# Reading a minibinder interface on PTS galactitol transporter subunit IIB

The binder covers a patch of PTS galactitol transporter subunit IIB where loops, strands and helices meet. A polar loop bearing threonine and serine lies at one side, a methionine-threonine-proline loop runs beside it, and a largely nonpolar helical stretch completes the surface.

Target sequence: MAKKRVLVACGTSIATATHAANSVQDLAKDAGIEIETAQCKAAEIHGKIQTYSPHVIIAMTPVPDDLGVPTFNGVAFLSGIGLDQLKADILEELKKE

The binder is a 63-residue minibinder that meets this surface mainly with its third and fourth helices.

Starting sequence: SNEYAFYAGLADEIAAGGVKKIDSVLDKVKKRDAKMFLNVANAKLPEKTWDRLLDKVREKFGQ

Predicted complex (target, then binder):
């Protein structure tokens, strides 16, 4: 299975993006999937997509809805609210060829 | 949508009034909208204020 790239976009702080990045790494590790992660500010997202070419975006803050990359609201990693569904949706994308 | 604008306004109230506004604002947030509210507020609140909001949301709507 090819290594997937996950981009975490943040608004207020690097710490929340880092927490989400660690959570998605743990999620992937528990599923036996190796991934890499990167982070950017939401304002930089179009440029970062061009240079990083992510397979999945985890948005901690609003991002455009026409990015052309599967995008998920990542606040559940911190809040726990809706976390099981978020994990399932992300894993489904990570398992695609 | 009117829901996005409504929650953006609530986040602005917390940004202006600080952590003391969180409880009164959360009385106006529906459980089904908590994820959208946290996401929108992440763009508007300082880190420490958003962390306090997160704690209050978990307390009120979490398991």
């Amino acid at each position: 299975m090819a290594k997937k790239r996950v981009l975490v976009a943040c608004g207020t702080s690097i710490a929340t993006a880092t927490h989400a990045a660690n959570s998605v790494q743990d999620l992937a590790k528990d599923a036996g999937i190796e991934i890499e992660t990167a982070q950017c500010k939401a304002a930089e997202i179009h440029g970062k997509i061009q240079t990083y070419s992510p397979h999945v975006i985890i948005a901690m803050t609003p991002v455009p809805d026409d990015l052309g990359v599967p995008t998920f609201n990542g606040v559940a990693f911190l809040s726990g609210i809706g976390l099981d569904q978020l994990k399932a949706d992300i894993l489904e994308e990570l398992k695609k060829e | 949508s009117n829901e996005y604008a409504f929650y953006a306004g609530l986040a602005d109230e917390i940004a202006a009034g600080g952590v003391k506004k969180i409880d009164s604002v959360l009385d106006k947030v529906k459980k089904r909208d908590a994820k959208m509210f946290l996401n929108v507020a992440n763009a508007k609140l300082p880190e420490k204020t958003w962390d306090r909001l997160l704690d209050k949301v978990r307390e009120k709507f979490g398991q």

Every structure and every effect on binding described here comes from computation, not from an experiment. Each step mutates the best design so far and is compared with it, and only improvements are carried forward.

## Helix 3 against the target's loops

Does Asn42Gly strengthen binding to the target? No, predicted binding gets weaker. The binder's Asn42, in helix 3, hydrogen-bonds to the backbone of target Gly11 and Thr12 and rests against Met60 and Thr61. Glycine has no side chain to bridge these two loops, which may explain the loss, although the variant cannot be placed reliably on the target.

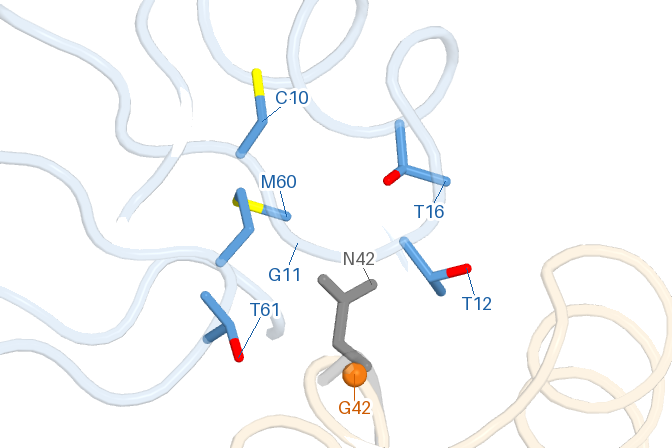
Asn42Gly near target Gly11, Thr12, Met60 and Thr61, with the old side chain in gray, the new residue in orange and target residues in blue. In every panel, a dashed line is a polar contact in that particular model; only those that persist from model to model count as bonds in the text.

How, does Ala43Ser change binding? It erodes predicted binding. The binder's Ala43 hydrogen-bonds to target Thr61 through its backbone, which serine could also do. The variant's position is uncertain, so a poor fit for the added hydroxyl is only a possibility.

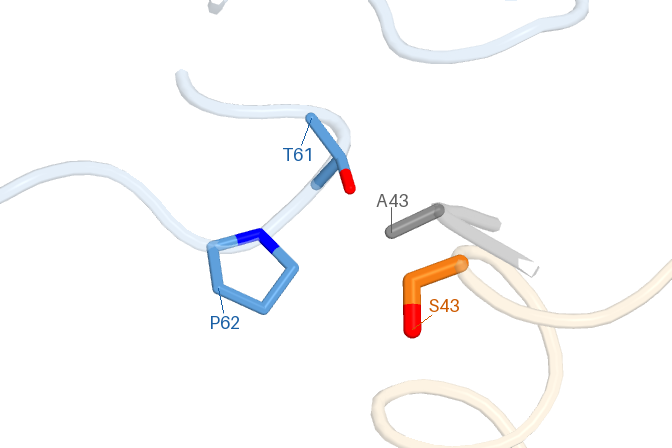
Ala43Ser beside target Thr61 and Pro62.

Would Val40Ile help or hurt the interaction? It is predicted to help, and Ile40 is carried forward. Both valine and isoleucine at this helix 3 position only graze target Pro62, so the contacts do not explain the gain.

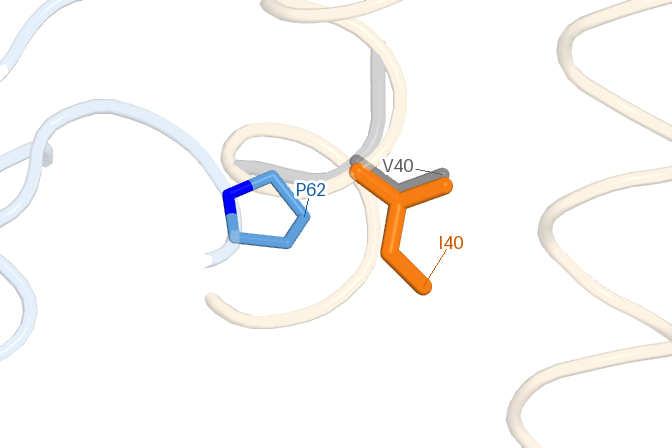
Val40Ile beside target Pro62.

Is Ala43Asp predicted to improve on the best design so far? No, it is a step backward. Aspartate keeps the backbone bond to target Thr61 and adds contact with Pro62. Next door, however, the binder's Asn42 loses hydrogen bonds to target Gly11 and Thr12 and its contact with Thr61, while gaining a bond to the Met60 backbone. A larger, charged residue may unsettle this close approach.

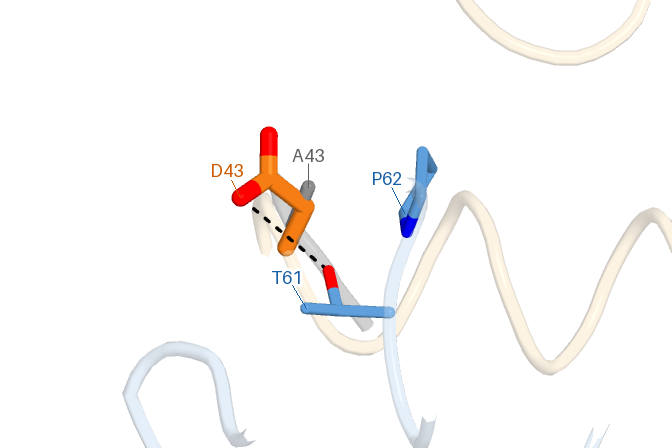
Ala43Asp beside target Thr61 and Pro62.

## Helices 3 and 4 across the strands and the nonpolar patch

Leu54Asp: keep or toss? Toss; predicted binding worsens sharply. The binder's Leu54, in helix 4, lies against target Leu78 and Ser79, and no dependable bound arrangement emerges with aspartate. Burying a charge against a leucine would probably cost far more than it returns.

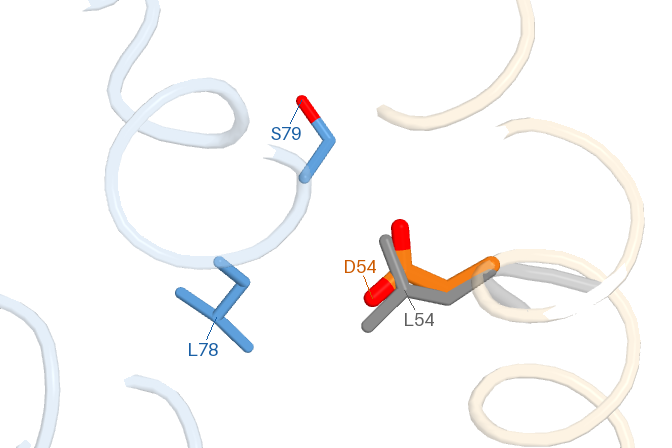
Leu54Asp, with the variant laid onto the earlier design's pose, near target Leu78 and Ser79.

Does Asn39Tyr strengthen binding? No, modelled binding gets much weaker. From helix 3, Asn39 hydrogen-bonds to target Asn73 and the backbone of Ala59 and Met60, and touches Thr61 and Pro62. The variant's placement is unreliable, but an aromatic ring may simply be too large for this site.

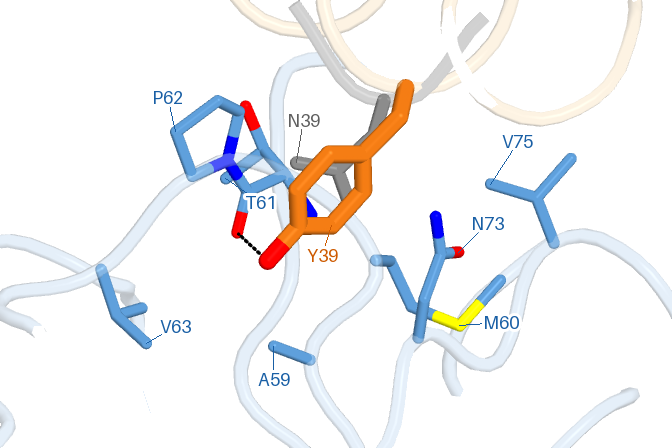
Asn39Tyr among target Ala59, Met60, Thr61, Pro62 and Asn73.

What does Phe61Met do to binding? It is predicted to erode it severely. The binder's Phe61, in helix 4, only brushes target Ile81, and the methionine variant yields no trustworthy complex. So light a contact hardly explains the loss; perhaps the ring also supports the binder's own fold.

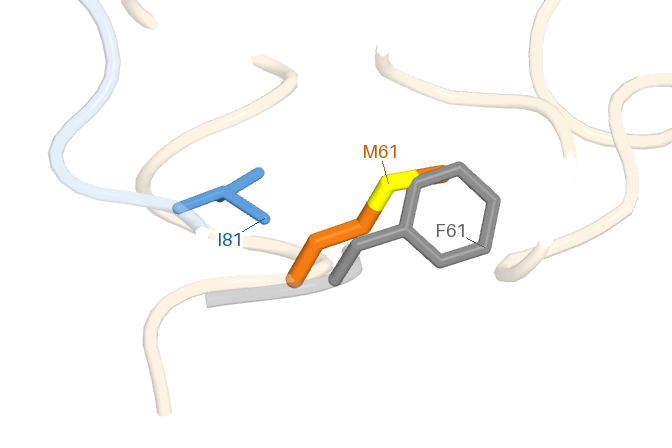
Phe61Met beside target Ile81.

Would Leu38Ile help or hurt? It is expected to hurt a great deal. Leu38, in the binder's helix 3, sits against target Val75, while the variant's contacts are uncertain. Isoleucine is the same size but branches closer to the backbone, which may spoil the fit or suit the helix less well.

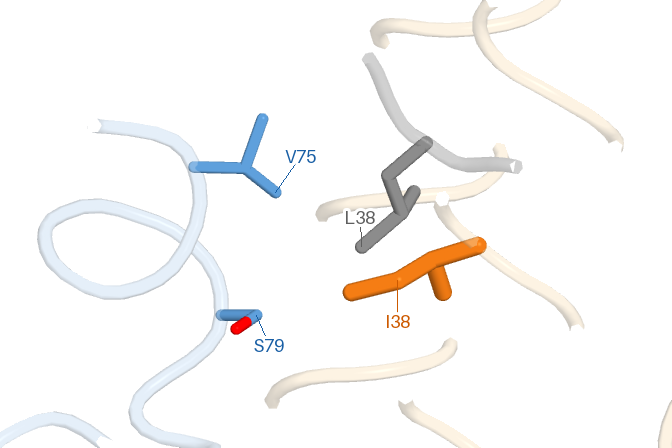
Leu38Ile near target Val75 and Ser79.

Is Lys35Glu a predicted improvement on the best design so far? Yes, a large one, and it is carried forward. Lys35, in the binder's helix 3, makes a backbone hydrogen bond to target Asn73 and touches Val75. Glutamate keeps both, reaches target Ala76 and Ile81, and hydrogen-bonds to Ser79 and the Ala76 backbone. Its side chain can accept hydrogen bonds, as lysine's cannot, which plausibly suits the start of this target helix.

Contacts shift elsewhere too. The binder's Tyr4 meets target Pro62, and its Asn42 takes over from Asn39 in bonding to target Met60, letting go of Gly11 and Thr61.

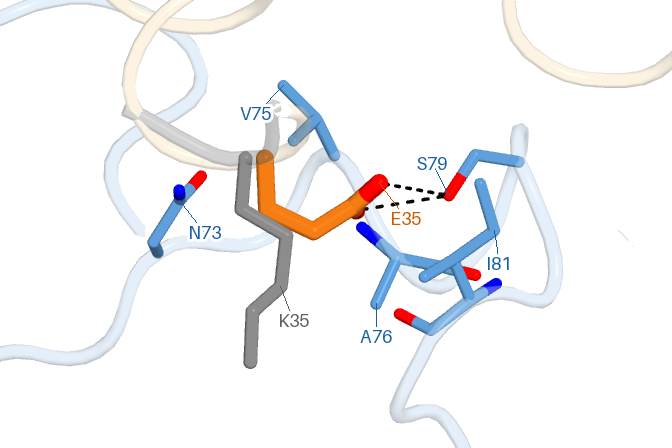
Lys35Glu among target Asn73, Val75, Ala76, Ser79 and Ile81.

Asn39Glu: keep or toss? Toss; computed binding is far worse. Glutamate lies against target Thr61, Pro62 and Asn73 but loses asparagine's hydrogen bonds to Asn73 and the Ala59 backbone. The binder's Tyr4 also leaves target Pro62. A partly buried charge without a partner is a likely cause.

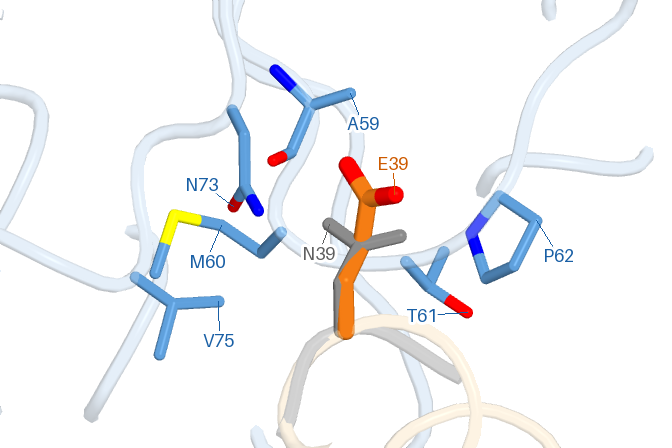
Asn39Glu among target Ala59, Thr61, Pro62 and Asn73.

## The connecting loop and its flanking helices

Does Leu45Asn strengthen binding? No, predicted binding gets far weaker. Leu45, in the loop between the binder's helices 3 and 4, hydrogen-bonds to target Thr12 through its backbone. That bond does not explain a need for leucine, and the variant has no clear placement. The nonpolar side chain might hold the loop in shape.

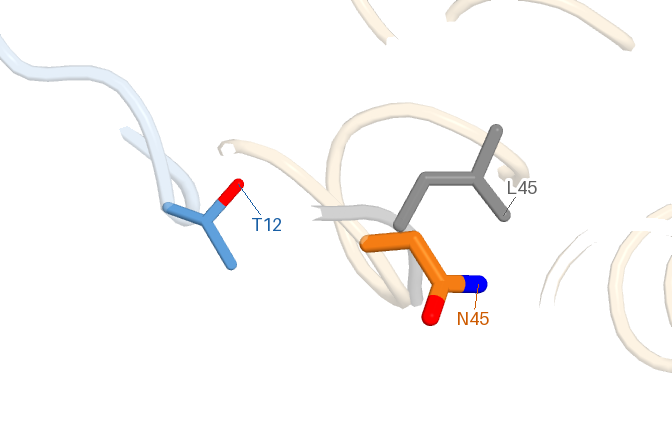
Leu45Asn, with the variant superimposed on the earlier design's pose, near target Thr12.

How do Asn39Tyr and Glu47Gln together change binding? They greatly erode it in the model. Tyr39 spreads over target Ala59 through Pro62, Asn73 and Val75, replacing asparagine's hydrogen bonds with one to the Thr61 backbone. Gln47, in the binder's helix 4, still touches target Ser13 but no longer bonds to it, and the binder's Glu35 loses its hold on target Asn73 and Val75. Tyrosine also fares badly alone, making it the likelier culprit, but glutamine's share is unknown.

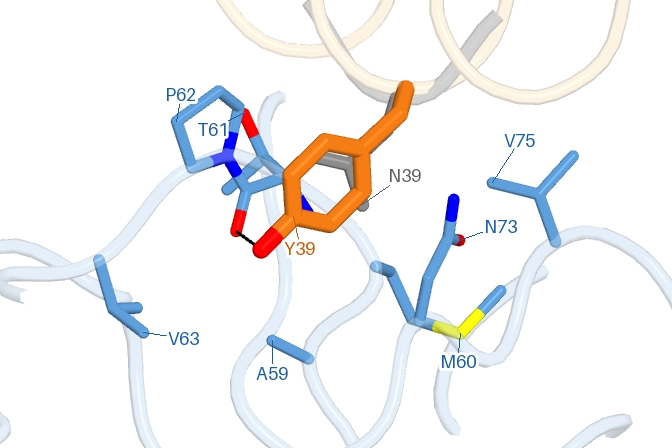
Asn39Tyr among target Ala59, Met60, Thr61, Pro62, Asn73 and Val75.

Would Glu35Asn with Asn39Leu help or hurt? The pair is predicted to help, and both are carried forward. Asn35 keeps the bonds to target Asn73 and Ser79, still touches Val75 and Ala76, and bonds to the backbone of Ile81 in place of Ala76. Leu39 gives up asparagine's hydrogen bonds and nestles against target Ala59 through Pro62, Asn73 and Val75. The binder's Ala43 trades its bond to target Thr61 for contact with Pro62, which the binder's Tyr4 leaves. Leucine may fill the site without tyrosine's bulk or glutamate's charge, but neither mutation can be credited alone.

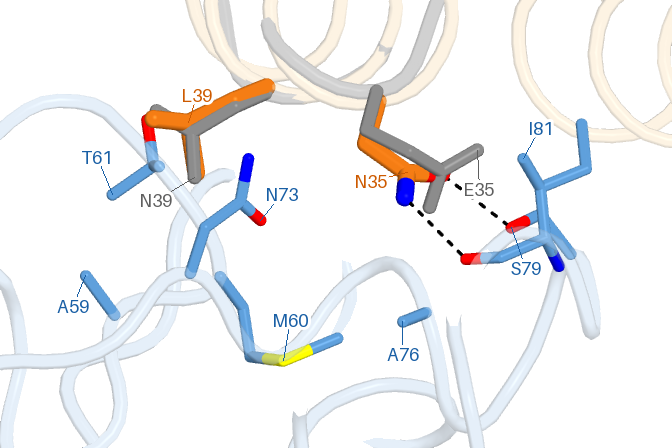
Glu35Asn and Asn39Leu with target Ala59, Met60, Thr61, Asn73, Ala76, Ser79 and Ile81.

Is Asn42Thr with Leu54Tyr predicted to beat the best design so far? No, it is a setback. Thr42 bonds to target Thr61 instead of the Met60 backbone, while Tyr54 stays against target Leu78 and Ser79 and adds a bond to the Leu78 backbone. Meanwhile, the binder's Leu39 loses target Ala59, and its Glu47 parts from target Ser13. These losses may outweigh the new bonds, though either mutation could be responsible.

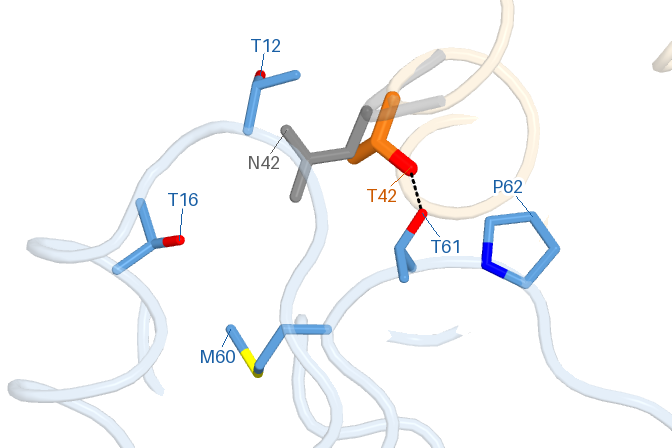
Asn42Thr near target Thr12, Thr16, Met60, Thr61 and Pro62.

Ala43Gly: keep or toss? Either; predicted binding is about the same, so alanine stays. Glycine gives up the contact with target Pro62 and regains the backbone bond to Thr61, apparently an even trade.

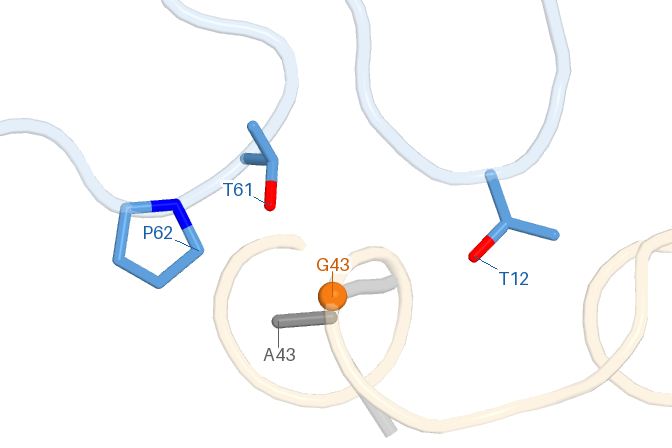
Ala43Gly near target Thr12, Thr61 and Pro62.

Does Asn35His strengthen binding? No, computed binding gets weaker. Histidine keeps most of asparagine's contacts but touches target Ile81 without bonding to its backbone. The binder's Tyr4 replaces Ala43 against target Pro62, and its Asn42 and Arg58 gain bonds to target Thr16 and the Ser79 backbone, respectively. These mixed changes offer no clear explanation, though the ring may fit less neatly than the amide.

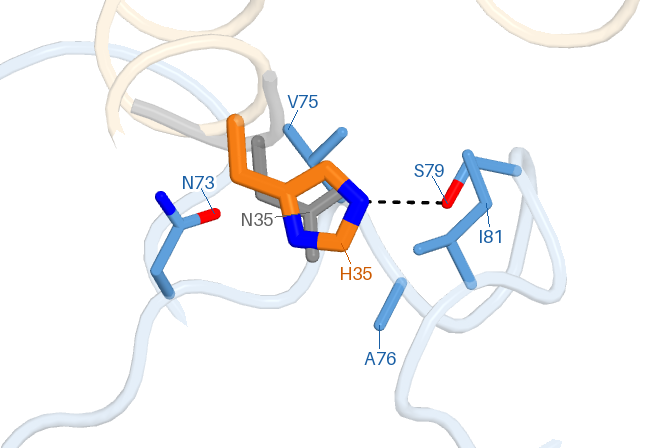
Asn35His among target Asn73, Val75, Ala76, Ser79 and Ile81.

## The whole interface

The best design overall differs from the start by Lys35Asn, Asn39Leu and Val40Ile. It is predicted to bind far better than the start, and its interface is modelled with confidence.

Final sequence: SNEYAFYAGLADEIAAGGVKKIDSVLDKVKKRDANMFLLIANAKLPEKTWDRLLDKVREKFGQ

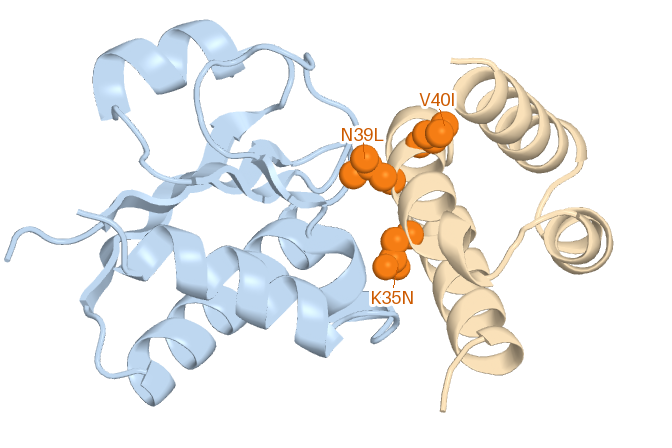
The final complex, with the target in pale blue, the binder in pale orange and the side chains that differ from the start as orange spheres.

The predictions favor a binder whose helix 3 carries the center of the interface. At binder position 35, they prefer glutamate or asparagine, which can hydrogen-bond to both target Ser79 and the nearby backbone; lysine trails glutamate, and histidine trails asparagine. At position 39, they favor leucine, in company with Asn35, between the target's Met60 loop and Asn73. Asparagine also serves there, whereas tyrosine and glutamate fare far worse. The rest of this binder helix does best with Leu38 against target Val75, isoleucine at 40, asparagine at 42 to reach the target's backbone, and a residue as small as alanine or glycine at 43.

In the favored helix 4, Glu47 bonds to target Ser13, Trp50 covers target Thr16 and Arg58 meets target Ser79, although none is tested alone. The binder's Leu54 and Phe61 supply nonpolar surface against target Leu78 and Ile81, respectively. The predictions argue against a negative charge at binder positions 39, 43 and 54, against a polar replacement such as asparagine for Leu45, and against assuming that mild-looking swaps at Leu38 or Phe61 are harmless.